The binder covered a patch made mostly of loops, with a short charged helix beside them and the target's C-terminal tail along one edge. That target was a carboxypeptidase regulator from Roseateles puraquae, and the binder a 94-residue miniprotein. All structures here were modeled, so every binding effect is a prediction, not a measurement.

Target sequence: MRTLTSRLLGSTLVALAAAAAGGAWADPLPPMHHQGSVQYLSGGIGKDEARAVQAAAPAWPAVLEFVAHDPQAKADEFLANVSVQVRDAHQHTVLATVSEGPFVLAKLAPGRYEVQATVEGRTLTRAITVPAQGSSREVFVWTGRSARPLA

Starting binder: MKIKSVDLYIEIRPNGSKKYWLRIKKENGGVFFIYLNSKGKVDAFLFDEKTGRIKWLDLPDEVIEKFKELLKGKMSLKEFVEFIAKEYEKLVKQ

This is the structural model for those sequences.
């Protein structure tokens, strides 16, 4: 059950998209970076930047999202400082970065990739397929109680 | 609130947009951020650099207005930080 992702992305995205219907609501995206031929950005740590990144995401071939889920809590949380490694089908690393918010958007060429995402020493591995047209979105969910209270 | 450091800074992006940030690092390892975005809206969140966790905060109008006063030079940084320290428990227990 991906209740956190659905609550943050499903219902919240619909409400955020409606609130961002005016052009002035599309705040500037986080800065663009390059690693080799891969253009990418990372951000969304604040509410307004998250909305801008989410609004832009459908135009990006690869969208990676990072979320913590605590089964004992009623709310899930976005994550930043996630170490991300993307390898192509030949196991060559094409992108390695530390996320600057809960999102990484990347202009990956069409194909199959393995993504490893690590936070607090816990690594999730996902295979993604970047389509020739459109976007591939993958949400990485770390389940378990945080070792530290946020407040 | 036990404060380790306070930073007030401007983030300027390549397209010229600006965000005005106050970062309060706590001795327990958590970080309080409050900022004014390029459209004049004030928001805030908690962040833990080790765990990566983010919690967005709903701010009372008084906090928003005092932050704007800080940025206009009508309130000192020390006064604003003391105000946040006083109000902190209410802000984070939403």
């Amino acid at each position: 059950m991906r209740t956190l992702t659905s609550r943050l992305l499903g219902s919240t995205l619909v409400a955020l998209a409606a609130a961002a219907a005016g052009g002035a609501w599309a705040d500037p995206l986080p800065p663009m970076h390059h690693q080799g031929s891969v253009q990418y950005l990372s951000g969304g740590i604040g509410k307004d930047e998250a909305r801008a990144v989410q609004a832009a995401a459908p135009a990006w071939p690869a969208v990676l999202e990072f979320v913590a889920h605590d089964p004992q809590a009623k709310a899930d949380e976005f994550l930043a400082n996630v170490s991300v490694q993307v390898r192509d089908a030949h196991q060559h690393t094409v992108l390695a970065t530390v996320s600057e918010g809960p999102f990484v958007l990347a202009k990956l060429a069409p194909g199959r990739y393995e993504v490893q995402a690590t936070v607090e020493g816990r690594t999730l591995t996902r295979a993604i397929t970047v389509p020739a047209q459109g976007s591939s979105r993958e949400v990485f969910v770390w389940t378990g109680r945080s070792a530290r209270p946020l407040a | 609130m036990k404060i380790k450091s306070v930073d007030l800074y401007i983030e300027i992006r390549p397209n010229g947009s600006k965000k005005y940030w106050l970062r309060i690092k706590k001795e327990n390892g958590g970080v309080f951020f409050i900022y004014l975005n390029s459209k004049g809206k004030v928001d805030a969140f908690l962040f833990d650099e080790k765990t990566g966790r983010i919690k967005w905060l709903d701010l009372p109008d008084e906090v928003i207005e005092k932050f704007k006063e800080l940025l206009k030079g009508k309130m000192s940084l020390k006064e604003f930080v003391e105000f946040i320290a006083k109000e902190y428990e209410k802000l984070v227990k939403q």

Replacements were made in the binder, and each mutant was built on and compared with the incumbent, the best design so far.

The first mutant, F45Y/G52P, was predicted to bind far more weakly. In strand 4, Y45 kept target I45 but lost G46. In strand 5, P52 preserved the backbone hydrogen bond to target A80 and pressed against V119 and E120. The pose shifted, perhaps to accommodate the rigid proline, though either replacement could have contributed.

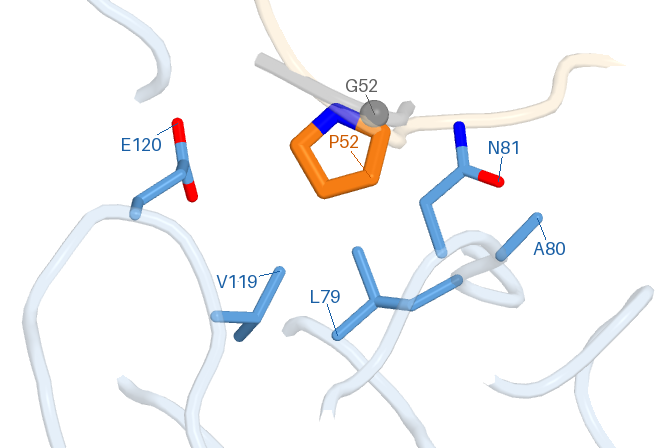
G52P near target A80, V119 and E120, with the old side chain gray, the new one orange and target residues blue. The close-ups each come from a single predicted structure, whose polar contacts are dashed; the text counts only contacts that most of the models share.

D7E/W56F came out behind in the prediction. Binder position 7 had no lasting contact either way. F56, in strand 5, still lay against target G46, K47, A50 and F78, but lacked the indole NH that had hydrogen-bonded to the I45 backbone.

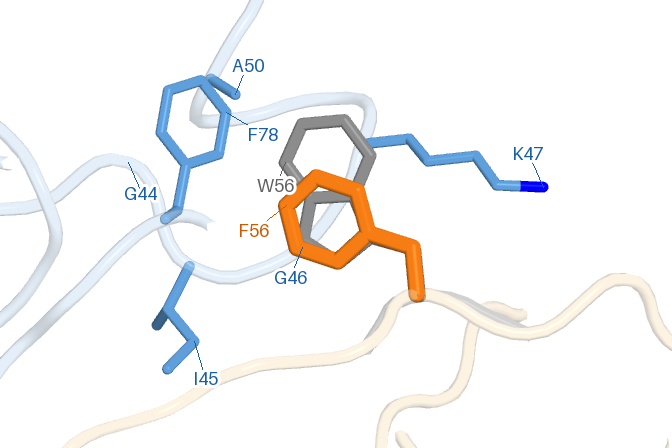
W56F beside target I45, G46, K47, A50 and F78.

R13Y/D48N was predicted to strengthen binding and became the incumbent. In strand 1, R13 had bonded to the target's L29 backbone and paired with its E49; Y13 instead rested on P28, a natural partner for an aromatic ring. In strand 4, N48 traded a salt bridge with target R148 for a hydrogen bond to the P149 backbone and contact with L150. The pose moved, and neither replacement could be credited alone.

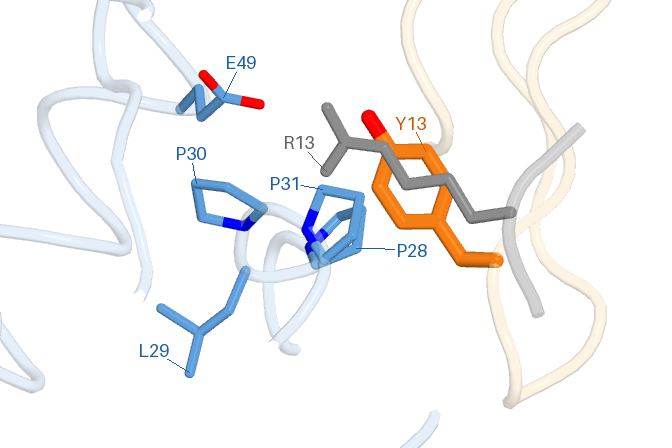
R13Y near target P28, L29 and E49.

F45Y by itself was predicted to weaken binding. The ring touched target I45 and G46 as before, although the binder shifted. The contacts did not explain the loss; possibly the added hydroxyl suited this nonpolar spot poorly.

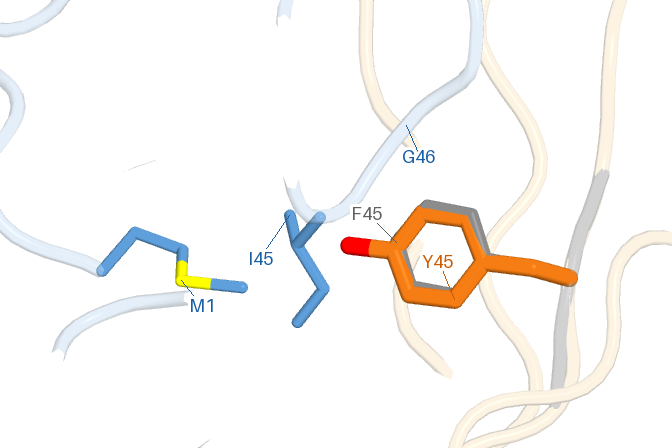
F45Y against target I45 and G46.

With F45L, the binder was predicted to bind more tightly, and this mutant took over as incumbent. Leucine kept target I45 and released G46, which binder Y35 picked up as the pose adjusted. A smaller nonpolar side chain may have let the sheet settle better than either aromatic ring. Subsequent mutants were built on R13Y/F45L/D48N.

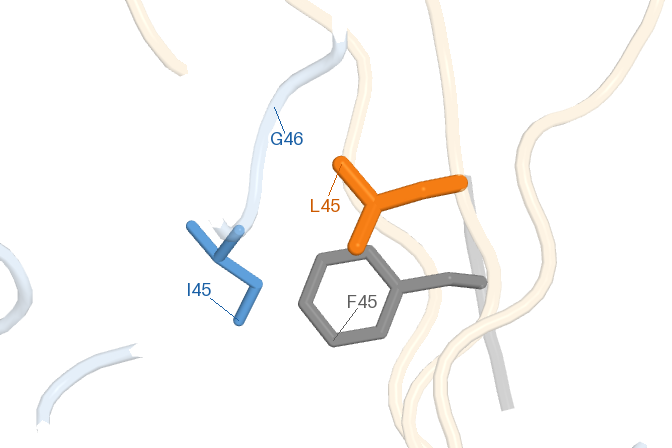
F45L with target I45 and G46.

E11L/R23S was predicted to diminish binding. Binder position 11, in strand 1, exchanged a salt bridge with target R7 for nonpolar contact with L16, while S23 lost the arginine's faint touch on target L8 and L9. The shifted binder also let go of target D27 and P28, so the new contact apparently did not repay the losses.

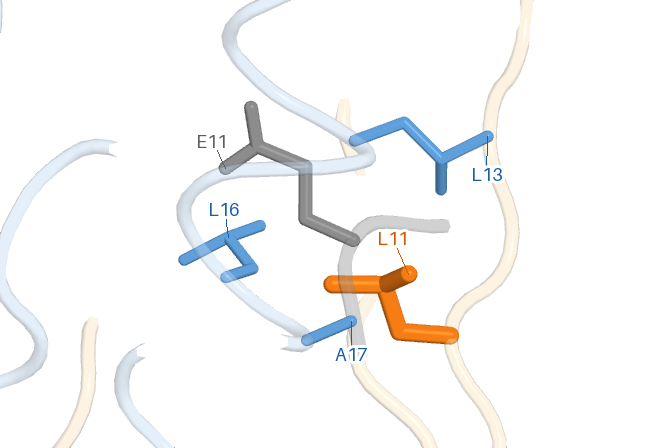
E11L near target L13, L16 and A17.

For Y35F/R53A, predicted binding was much weaker. Without its hydroxyl, F35 in strand 3 lost the hydrogen bonds to target D48 and the K47 backbone. In strand 5, R53 had paired with target E77, lain along L79 and S146, and bonded to the G144 backbone; alanine reached only P149. Both replacements removed polar anchors, and their shares could not be separated.

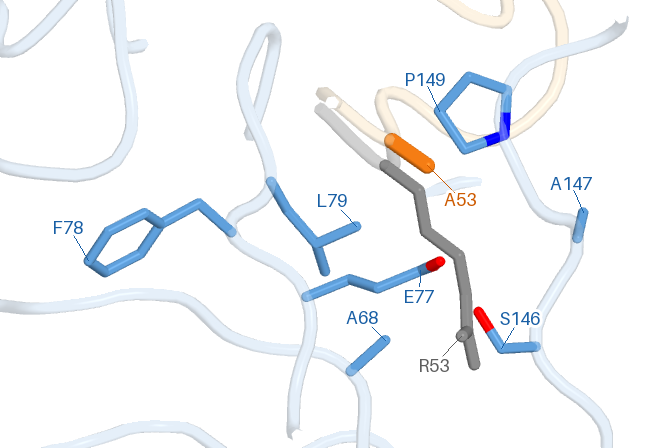
R53A among target E77, L79, S146 and P149.

G52N fell behind in the prediction. Asparagine kept the backbone bond to target A80, hydrogen-bonded to N81 and touched V119, but binder F47 lost target I45 and N81. As with proline, a side chain here may have disturbed the close fit that glycine allowed.

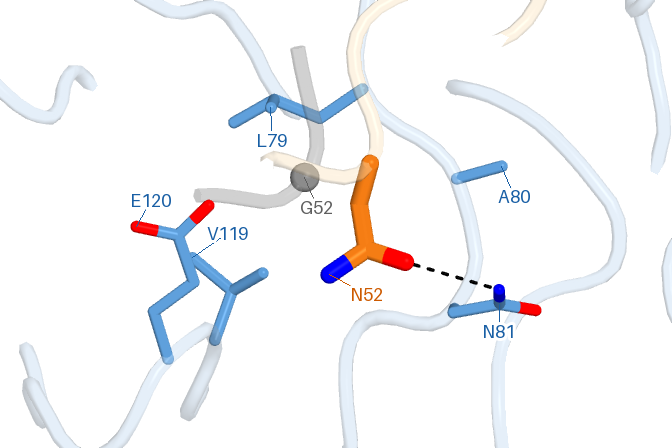
G52N beside target A80, N81 and V119.

W56F on its own was predicted to bind more weakly. The smaller ring kept its nonpolar contacts but again dropped the hydrogen bond to the target's I45 backbone, and binder F47 and I54 lost that isoleucine too. The indole probably helped hold the target loop against its neighbors.

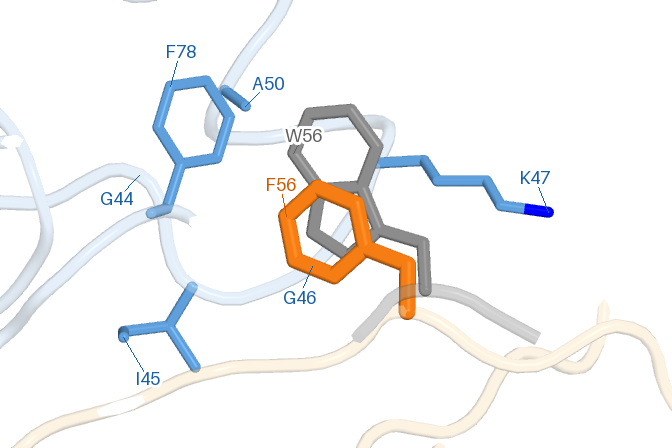
W56F with target I45, G46, K47, A50 and F78.

The prediction also put K26Q/W56F behind. In strand 2, glutamine gave up the lysine's hydrogen bond to the backbone of target A151, the terminal residue. F56 lost both the target I45 bond and contact with A50. Since W56F was unfavorable alone, the cost of K26Q remained unclear.

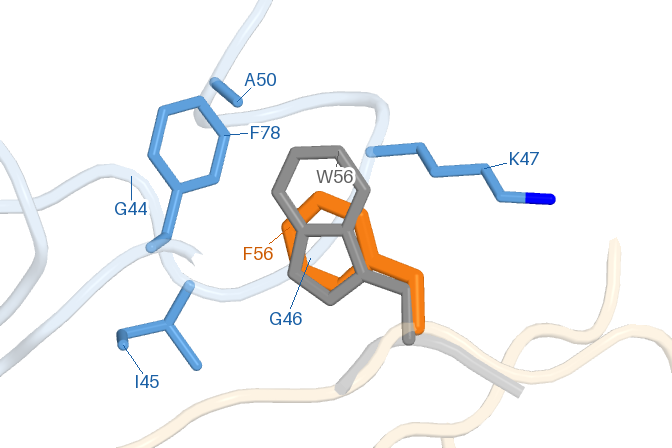
W56F near target I45, G46, K47 and F78.

I12T left predicted binding about the same, and the incumbent stayed. Neither side chain at this strand 1 position held a steady contact with the target, which may explain why a polar residue was tolerated despite a shift in pose.

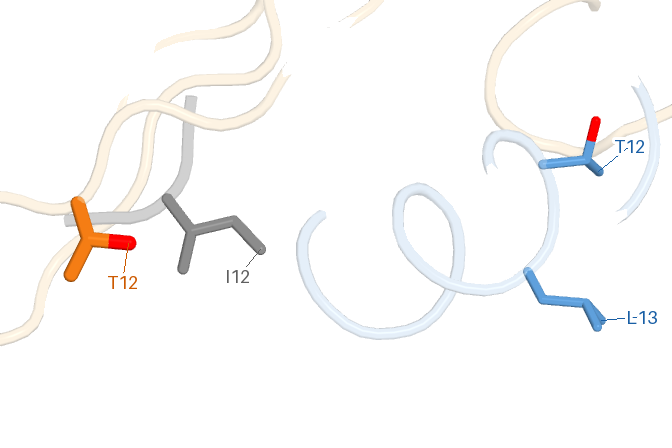
I12T near target T12 and L13.

Y9A was predicted to weaken binding. The tyrosine, also in strand 1, had only grazed target R7, and alanine made no lasting contact. The pose shifted, parting binder K19 from target P28 and binder K39 from target D27. The ring may have mattered indirectly, by supporting the binder's shape.

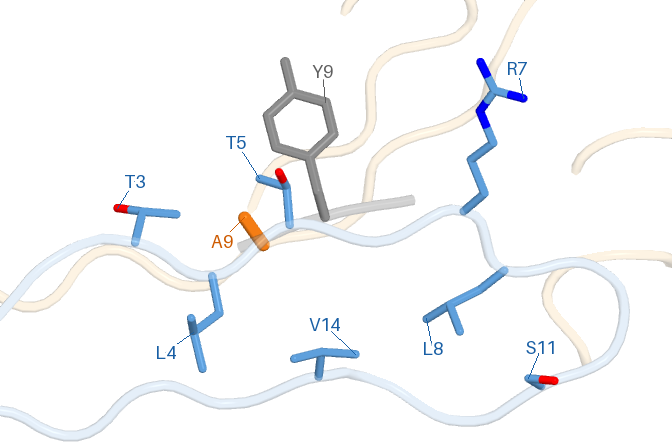
Y9A near target L4, R7 and L8.

D58Q made no appreciable difference to predicted binding and was not kept. This loop aspartate had merely brushed target K47, and glutamine made no persistent contact, so the charge seemed dispensable.

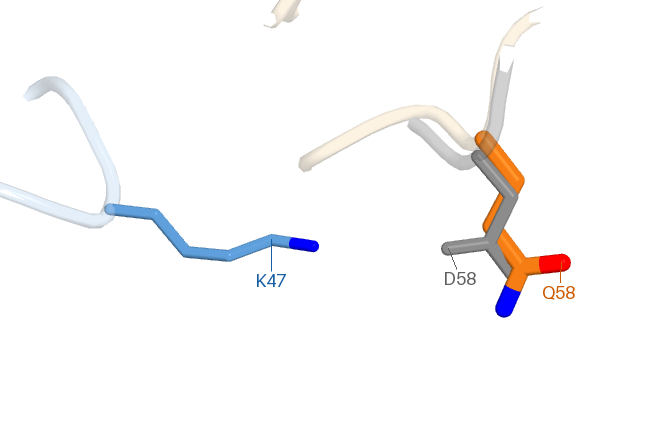
D58Q near target K47.

Y9A/G52N came out far behind in the prediction. Binder A9 again lost target R7, while N52 again bonded to target N81 and touched V119, with binder F47 leaving target I45. Each replacement had been unfavorable alone, and their costs appeared to accumulate.

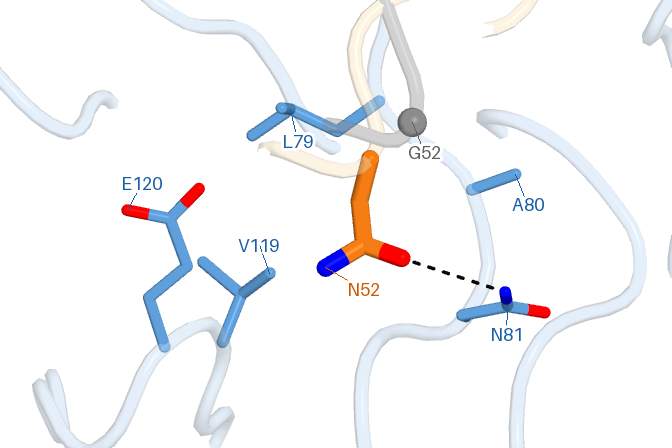
G52N with target A80, N81 and V119.

Y9Q/I54V was predicted to diminish binding sharply. Q9 skimmed target R7 much as tyrosine had. In strand 5, V54 kept target I45, F78 and the backbone bond to F78, but no longer reached L79 or A80. The shorter side chain may have underfilled this nonpolar patch, though losing the binder's Y9 ring could also have mattered.

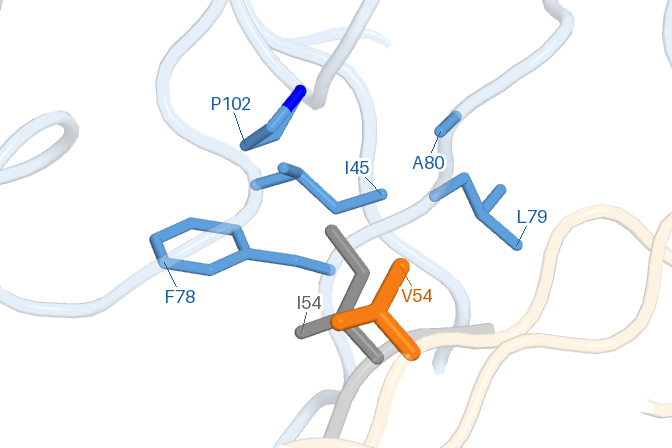
I54V against target I45, F78, L79 and A80.

The mutant E11H/Y35H was predicted to bind more weakly. H11 lost the salt bridge to target R7. H35 only brushed target G46, without the tyrosine's hydrogen bonds to K47 and D48. Histidine was probably too short to stand in for tyrosine, but neither replacement was tested alone.

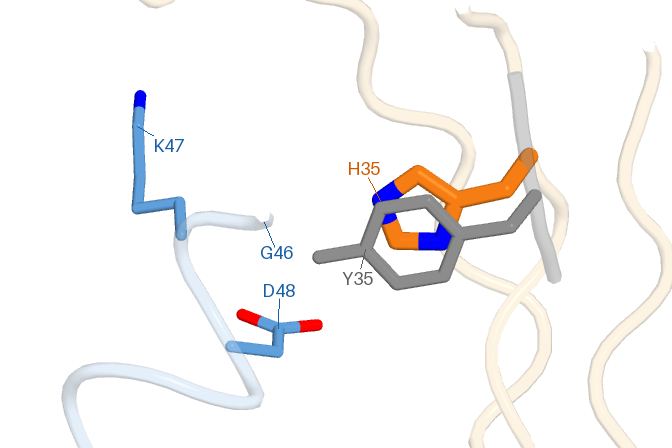
Y35H near target G46, K47 and D48.

With I10V, predicted binding was essentially unchanged, and the incumbent remained. Both side chains at this strand 1 position made only glancing contact with target L13 and V14, so one carbon fewer apparently cost little.

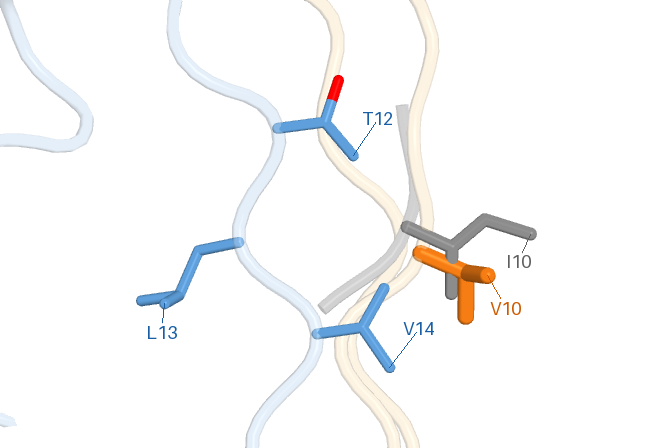
I10V near target L13 and V14.

The best design overall was therefore R13Y/F45L/D48N. It was predicted to bind more tightly than the start, and its interface was modeled with confidence.

Final binder: MKIKSVDLYIEIYPNGSKKYWLRIKKENGGVFFIYLNSKGKVDALLFNEKTGRIKWLDLPDEVIEKFKELLKGKMSLKEFVEFIAKEYEKLVKQ

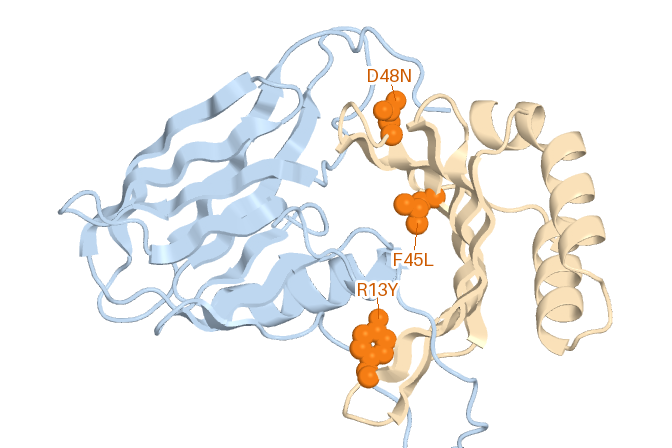
The final complex, with the target pale blue, the binder pale orange and side chains that differ from the start as orange spheres.

What, then, did this target want? The predictions favored a binder whose strands 4 and 5 covered target I45 and the stretch from F78 to A80. Binder position 45 did best with a compact nonpolar leucine, position 52 with glycine beside the backbone pairing, and position 56 with tryptophan, which offered both a broad ring and a hydrogen bond donor. Binder F47 and I54 completed that nonpolar cover.

Around it, the favored designs kept binder Y35 bonded to target K47 and D48, R53 paired with target E77, and E11 paired with target R7. The evidence for these, and for I54, came only from double mutants. So did the support for binder Y13 against target P28 and a neutral N48 against the tail.

The predictions argued against tyrosine at binder position 45, phenylalanine at 56, a side chain at 52, and trimming Y9 to alanine, however slight its contact looked. Binder positions 10, 12 and 58 tolerated the replacements tried and offered no predicted gain.